# Design review: a minibinder for a WXG100 family type VII secretion target

The target is a WXG100 family type VII secretion protein from Bacillota, and the binder is an 86-residue minibinder.

Target sequence: MLQEWIEVQFNRLQELADQMQTTADQIRLLADEKICQLLLETKLCWMGESADLFMEREVRLCTRLSGEADELKKVARMVEGYAKAMYCAEKCNEAIGNLRTY

Starting binder, the first incumbent: SLKEEAKSSLKSLKENLESPDSSHFAGGKAAEELAKDLLAENPKIEKKVEKIKEEEEEKGESSSSALIKAVVLALIEERLDDIDEI

Structures and outcomes alike are what a structure prediction model expects; none was measured, and real binding may differ.

## L34F

The first step replaced L34, on the binder's second helix, with phenylalanine. In the starting design this leucine lay against the target's Y82. The mutation kept the position greasy but made the side chain larger and aromatic.

The variant was more likely to bind, by the model, and became the incumbent. F34 still met the target's Y82 and now reached G81 as well. The likely reason is that a broader, flat side chain covers more of this greasy patch than leucine did.

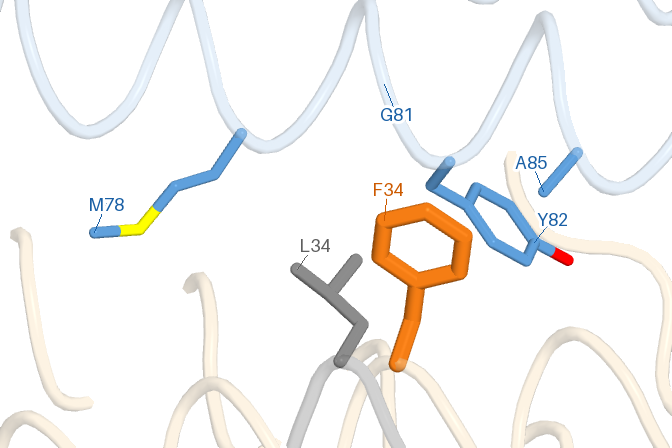
Close-up of L34F, with the old side chain in gray, the new one in orange and the target's M78, G81, Y82 and A85 in blue. Dashes in these pictures mark polar contacts in a single prediction; some don't hold up in repeat predictions, and the text doesn't count them.

## V72L

V72 sits on the binder's fourth helix, where it rested against the target's V79. This step changed it to leucine, which is slightly larger and equally greasy.

The variant was less likely to bind, by the model, so the incumbent stayed. L72 was only loosely in contact with the target's L16, M20, V75 and V79. Elsewhere, F34 gained contact with the target's V79, while the binder's H24 lost its contact with the target's L16. The extra bulk was probably not well accommodated, since it brought more neighbors but no firm contact.

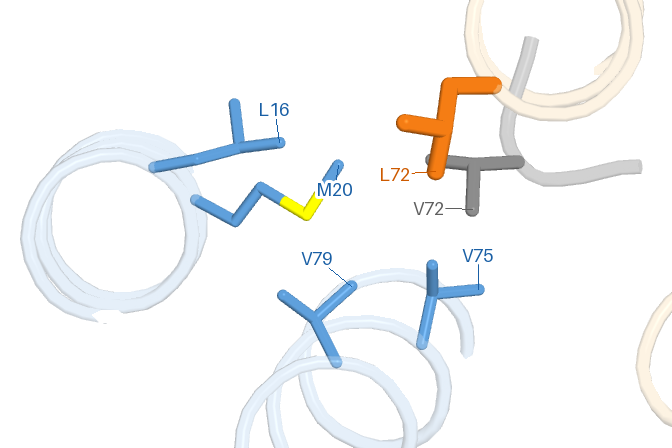
Close-up of V72L with the target's L16, M20, V75 and V79.

## E41I

E41, on the second helix, had only a light contact with the target's M78. The mutation to isoleucine removed its negative charge and put a greasy side chain beside that methionine.

By the model, this made the design less likely to bind, and the incumbent was kept. I41 touched M78 just as lightly as the glutamate had. Farther off, a hydrogen bond between the binder's S9 and the target's Q26 disappeared. The local contacts do not explain the drop.

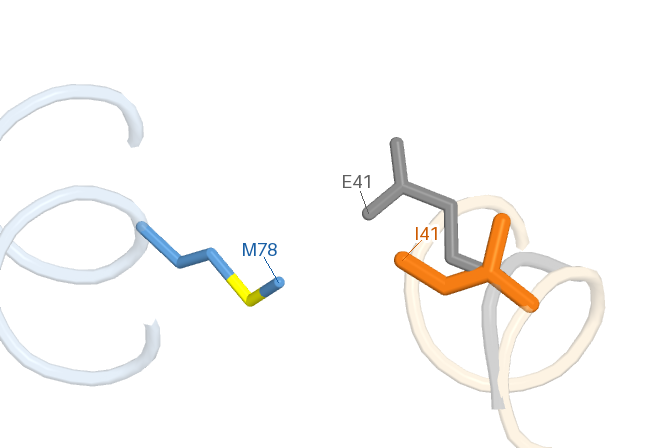
Close-up of E41I with the target's M78.

## N16K

On the first helix, N16 made a hydrogen bond to the target's Q19. This step put lysine there, a longer side chain with a positive charge.

The result was less likely to bind, by the model, and was not carried forward. K16 had no steady contact with the target, and the hydrogen bond from S9 to the target's Q26 was lost too. F34 did gain contact with the target's V79. Losing the polar partnership with Q19 is a plausible part of the cost.

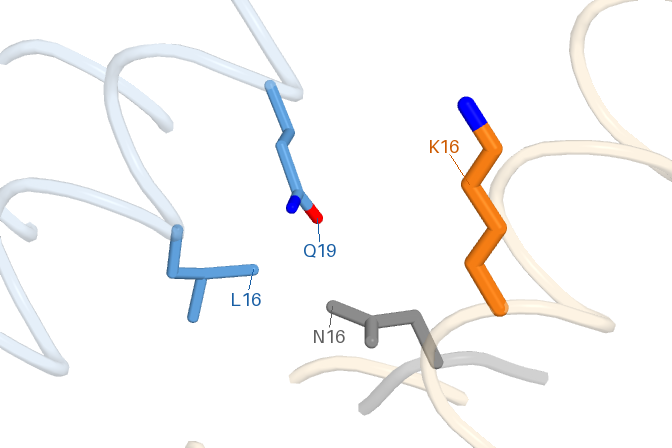
Close-up of N16K with the target's L16 and Q19.

## L13N

L13 sits on the binder's first helix, where it was nestled among the target's Q19, M20 and L72. Asparagine is somewhat similar in size, but polar.

This variant was much less likely to bind, by the model, and the incumbent held. The prediction no longer settled on a trustworthy placement, so there are no new contacts to interpret. The probable cause is a polar amide taking the place of a greasy side chain beside M20 and L72.

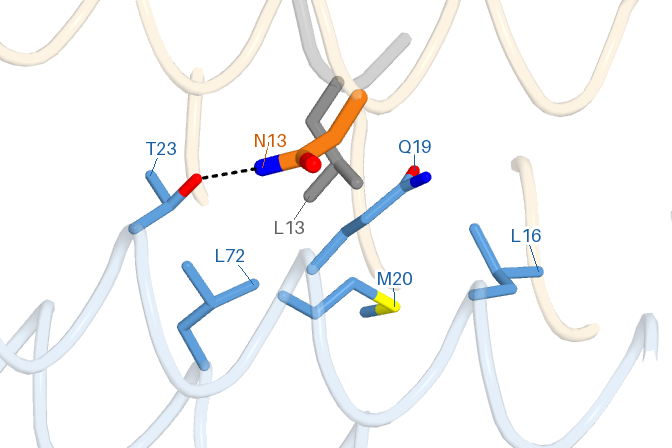
Close-up of L13N with the target's L16, Q19, M20, T23 and L72.

## F25K

F25, in the loop after the first helix, was in contact with the target's L13, L16 and Y82. The mutation exchanged this aromatic side chain for a flexible, charged lysine.

The change left the design less likely to bind, by the model, and it was dropped. K25 lay against the target's W5 instead. The contact between H24 and the target's L16 went as well, as did the hydrogen bond from S9 to the target's Q26. A charged side chain is probably a poor substitute for an aromatic one beside two leucines and a tyrosine.

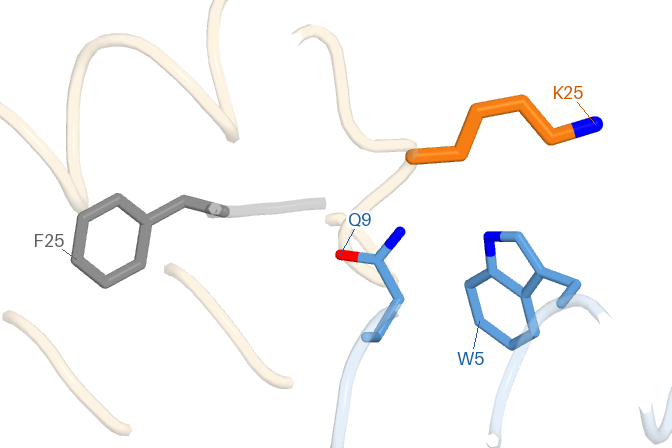
Close-up of F25K, the earlier binder laid onto the new pose, with the target's W5 and Q9.

## I68R

I68, on the fourth helix, had no steady contact with the target. Arginine there is longer, polar and positively charged.

By the model, the variant was much less likely to bind, and the incumbent remained. No reliable placement came out of the prediction. Since I68 was not holding the target to begin with, the contacts do not explain the size of the loss.

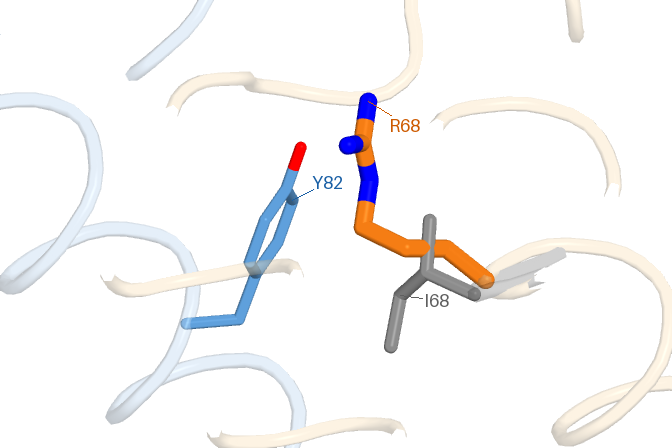
Close-up of I68R, the variant laid onto the earlier design's pose, with the target's Y82.

## N42T

N42 lies in the loop that follows the second helix, and it too had no steady contact with the target. Threonine is a small polar replacement, though branched close to the backbone.

Again the design became much less likely to bind, by the model, and again the incumbent stood. The placement could not be trusted, and nothing in the earlier contacts accounts for the result. A position away from the interface can evidently still matter to the prediction.

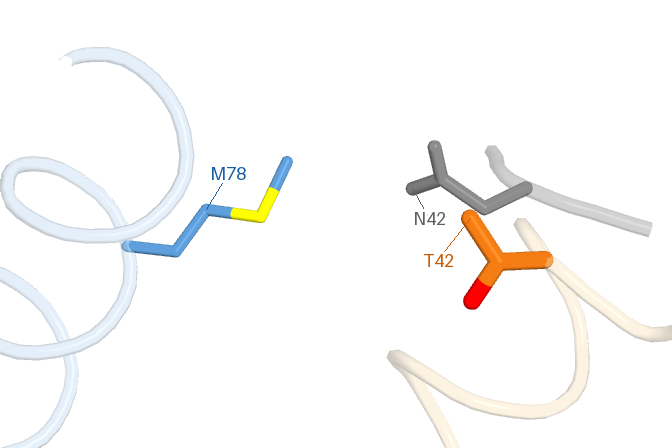
Close-up of N42T with the target's M78.

## D82N

D82, on the fourth helix, sat against the target's E68, which placed two negative charges close together. The mutation to asparagine kept nearly the same size and shape but removed the binder's charge.

This step made the design more likely to bind, by the model, and N82 was carried forward. The new residue stayed against E68 and formed a hydrogen bond to it. Relief of the charge repulsion is the likely reason. Elsewhere, L10 gained contact with the target's T23, and N16 lost its hydrogen bond to the target's Q19.

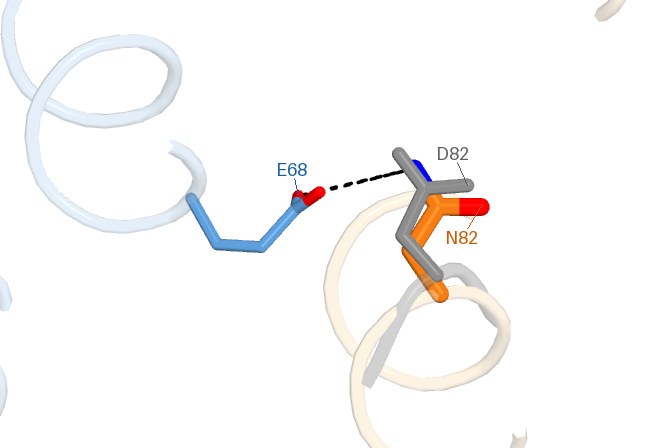
Close-up of D82N with the target's E68.

## L10N

L10, on the first helix, was now pressed against the target's T23 and I27. This step tried asparagine, trading a greasy side chain for a polar one.

The variant was much less likely to bind, by the model, and the incumbent was retained. N10 made only light contact with the target's T23 and L72, and its hold on I27 was gone. L2 also lost the target's L61, and F25 lost the target's L16, although I68 picked up Y82. Most likely, asparagine could not replace the greasy contact with I27.

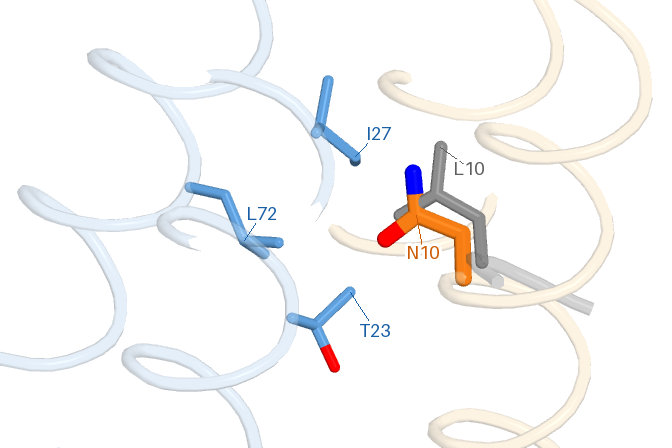
Close-up of L10N with the target's T23, I27 and L72.

## H24N

H24, in the loop, leaned on the target's R12 and L16. Asparagine is smaller and lacks the ring.

The model saw no real change in how likely the design was to bind, and the incumbent stayed. The side-chain contacts with R12 and L16 gave way to a hydrogen bond from the backbone of residue 24 to the target's Q9. On the fourth helix, I68 gained the target's Y82, and V72 gained L16 and M20. These gains may have offset the loss of the ring.

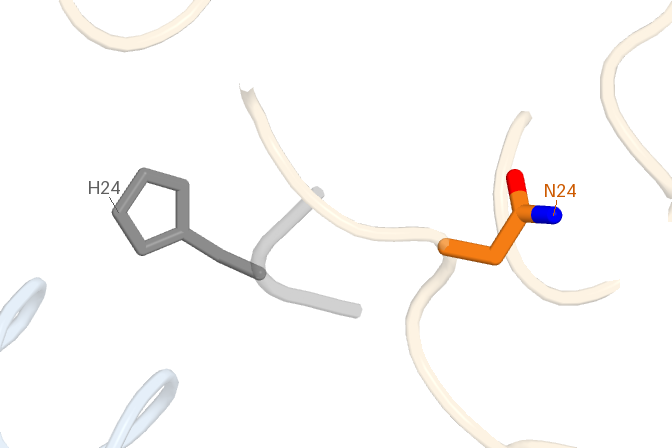
Close-up of H24N, the earlier binder laid onto the new pose, with no target residue close enough to be drawn.

## S23Y

S23, next door in the same loop, made a backbone hydrogen bond to the target's R12. Tyrosine added a large aromatic side chain at this position.

The design was about as likely to bind as before, by the model, so the mutation was not kept. Y23 lay along the target's R12 and L16 and formed a hydrogen bond to Q19. More contact did not bring a better prediction, and the contacts do not say why.

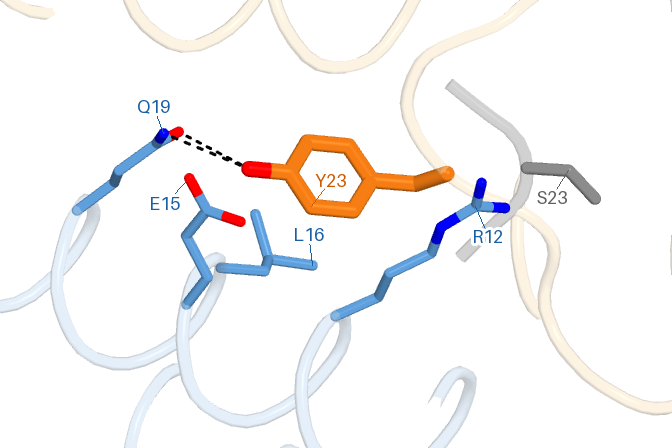
Close-up of S23Y with the target's R12, E15, L16 and Q19.

## L10M

This step returned to L10, which was touching the target's T23 and I27. Methionine, unlike asparagine, stays greasy while being more flexible.

Predicted binding was essentially unchanged, and L10 remained in the incumbent. M10 kept the target's I27 and exchanged T23 for L72, while the hydrogen bond from S9 to the target's Q26 was lost. A greasy side chain probably matters more here than its exact shape.

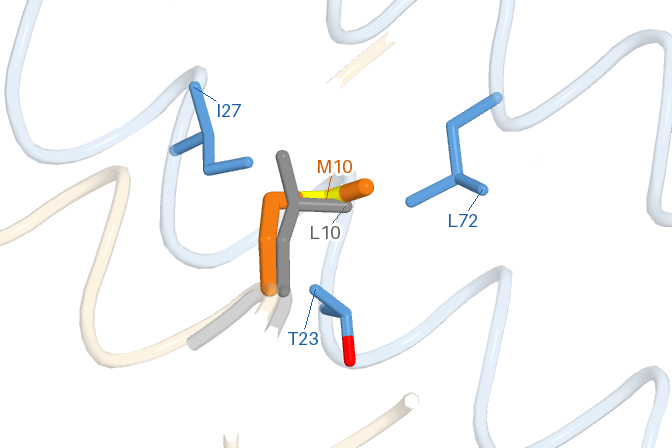
Close-up of L10M with the target's T23, I27 and L72.

## L75I

L75, on the fourth helix, sat against the target's V75. Isoleucine has the same size and greasiness, with its branch closer to the backbone.

The variant was more likely to bind, by the model, and I75 joined the incumbent. It touched the same target residue, V75, and no other contact changed. The contacts therefore do not explain the gain.

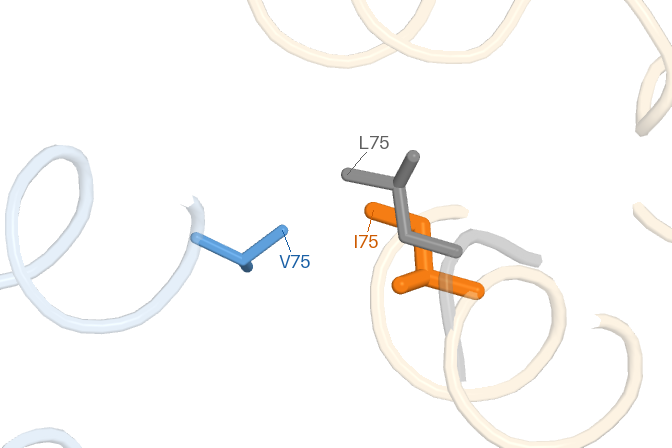
Close-up of L75I with the target's V75.

## N16K, revisited

Lysine was tried again at position 16, this time in a changed setting. N16 no longer made its hydrogen bond to the target's Q19 and only brushed against that residue.

This time the design was neither more nor less likely to bind, by the model, and asparagine stayed. K16 touched Q19 just as lightly, and K3 lost its contact with the target's L61. The earlier penalty may have been absent because there was no longer a hydrogen bond to lose.

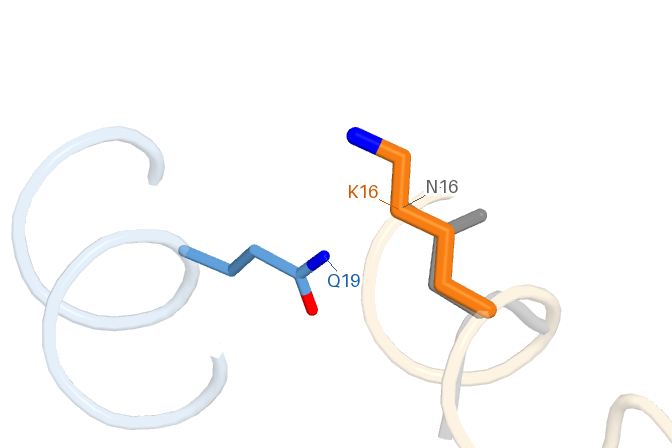
Close-up of N16K in the newer incumbent, with the target's Q19.

## H24F

H24 now combined a backbone hydrogen bond to the target's Q9 with side-chain contacts to R12 and L16. Phenylalanine kept a ring there but made it fully greasy.

The model rated the variant level with the incumbent, which was left as it was. F24 preserved all of those contacts and added the target's E15. A greasy ring gains little from an acidic neighbor, which may be why the extra contact did not help.

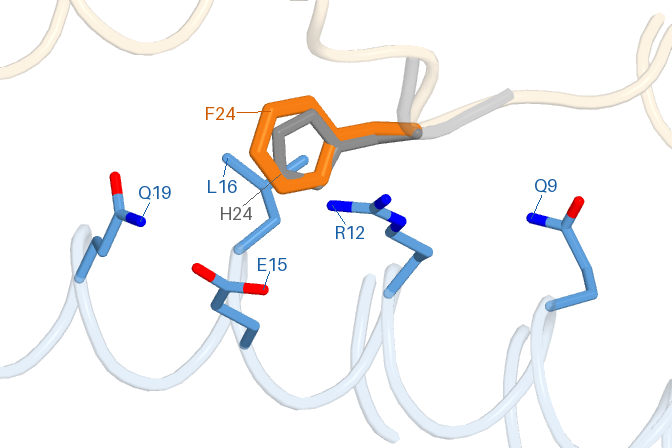
Close-up of H24F with the target's Q9, R12, E15, L16 and Q19.

## L2Y

L2, near the start of the first helix, was surrounded by the target's L30, K34, L61 and L65. Tyrosine is larger and aromatic, and carries a hydroxyl group.

No meaningful shift in predicted binding followed, and L2 was kept. Y2 held on to the target's K34 and gained I35, but gave up the three leucines. K3 lost L61 and I86 lost L65, while the backbone of N82 gained a hydrogen bond to the target's R64. The gains and losses may roughly cancel.

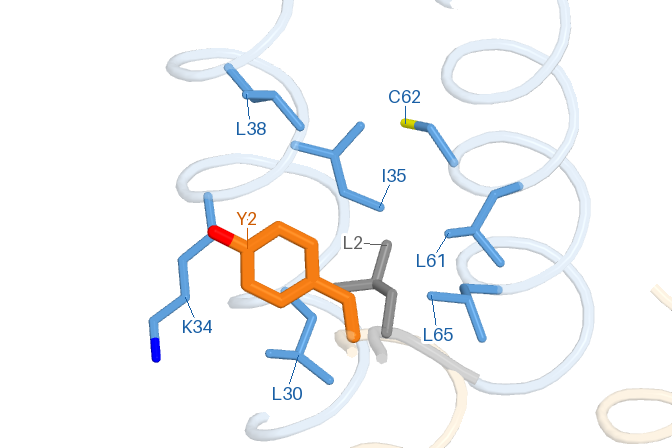
Close-up of L2Y with the target's L30, K34, I35, L38, L61, C62 and L65.

## E5D

E5, on the first helix, rested against the target's L30. Aspartate kept the negative charge on a shorter side chain.

The variant was as likely to bind as the incumbent, by the model, and did not replace it. D5 still reached L30, and the backbone of A26 gained a hydrogen bond to the target's Q9. With charge and contact both preserved, little change is unsurprising.

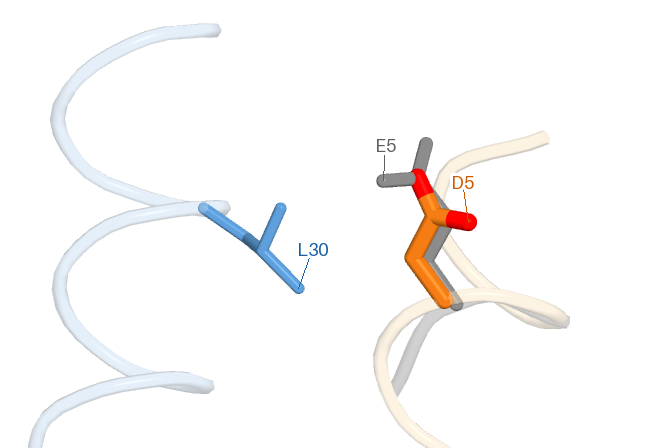
Close-up of E5D with the target's L30.

## The resulting design

The overall best design carries L34F, D82N and L75I. It was much more likely to bind than the starting design, by the model, and its interface was predicted with confidence.

Best design: SLKEEAKSSLKSLKENLESPDSSHFAGGKAAEEFAKDLLAENPKIEKKVEKIKEEEEEKGESSSSALIKAVVLAIIEERLDNIDEI

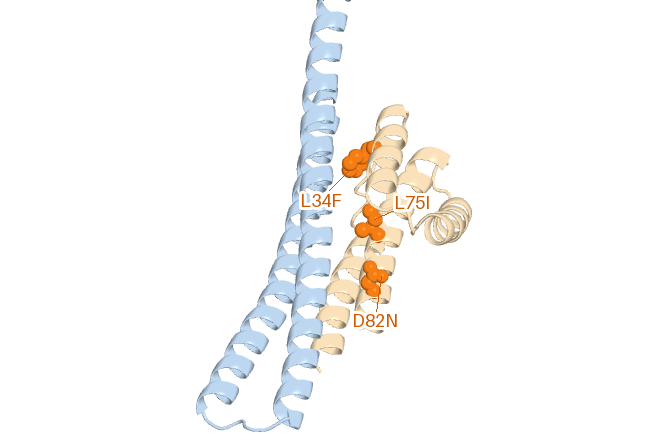
The whole final complex, with the target in pale blue, the binder in pale orange and the side chains that differ from the start as orange spheres.

## What this target wants from a binder

The predictions favor a greasy stripe along the binder's first helix. L10 and L13 are its best-tested points: asparagine was heavily penalized at both, while methionine was tolerated at 10. L2 faces the target's L30, L61 and L65, though tyrosine did equally well there. A6 and L17 extend the stripe but were never varied.

Around the target's Y82, the predictions favor aromatic side chains. Phenylalanine improved on leucine at 34, and lysine was a poor replacement for F25. The neighboring loop positions 23 and 24 were more forgiving, and larger rings there brought no predicted gain.

On the fourth helix, the target's E68 calls for a partner without negative charge. N82 is favored over aspartate, and R79, which was not varied, forms a salt bridge with E68. Nearby, I75 was favored over leucine against the target's V75, while V72 did not benefit from added bulk. I83 and I86 supply further greasy contacts, also untested.

E41 is best left acidic: isoleucine did worse, and in the final design the glutamate forms a salt bridge with the target's K74. At position 16, lysine hurt only while asparagine was bonded to the target's Q19.

What to avoid, on these predictions, is polar or charged side chains in the greasy stripe and an acid facing E68. Arginine at 68 and threonine at 42 also belong on that list, even though the contacts do not reveal why.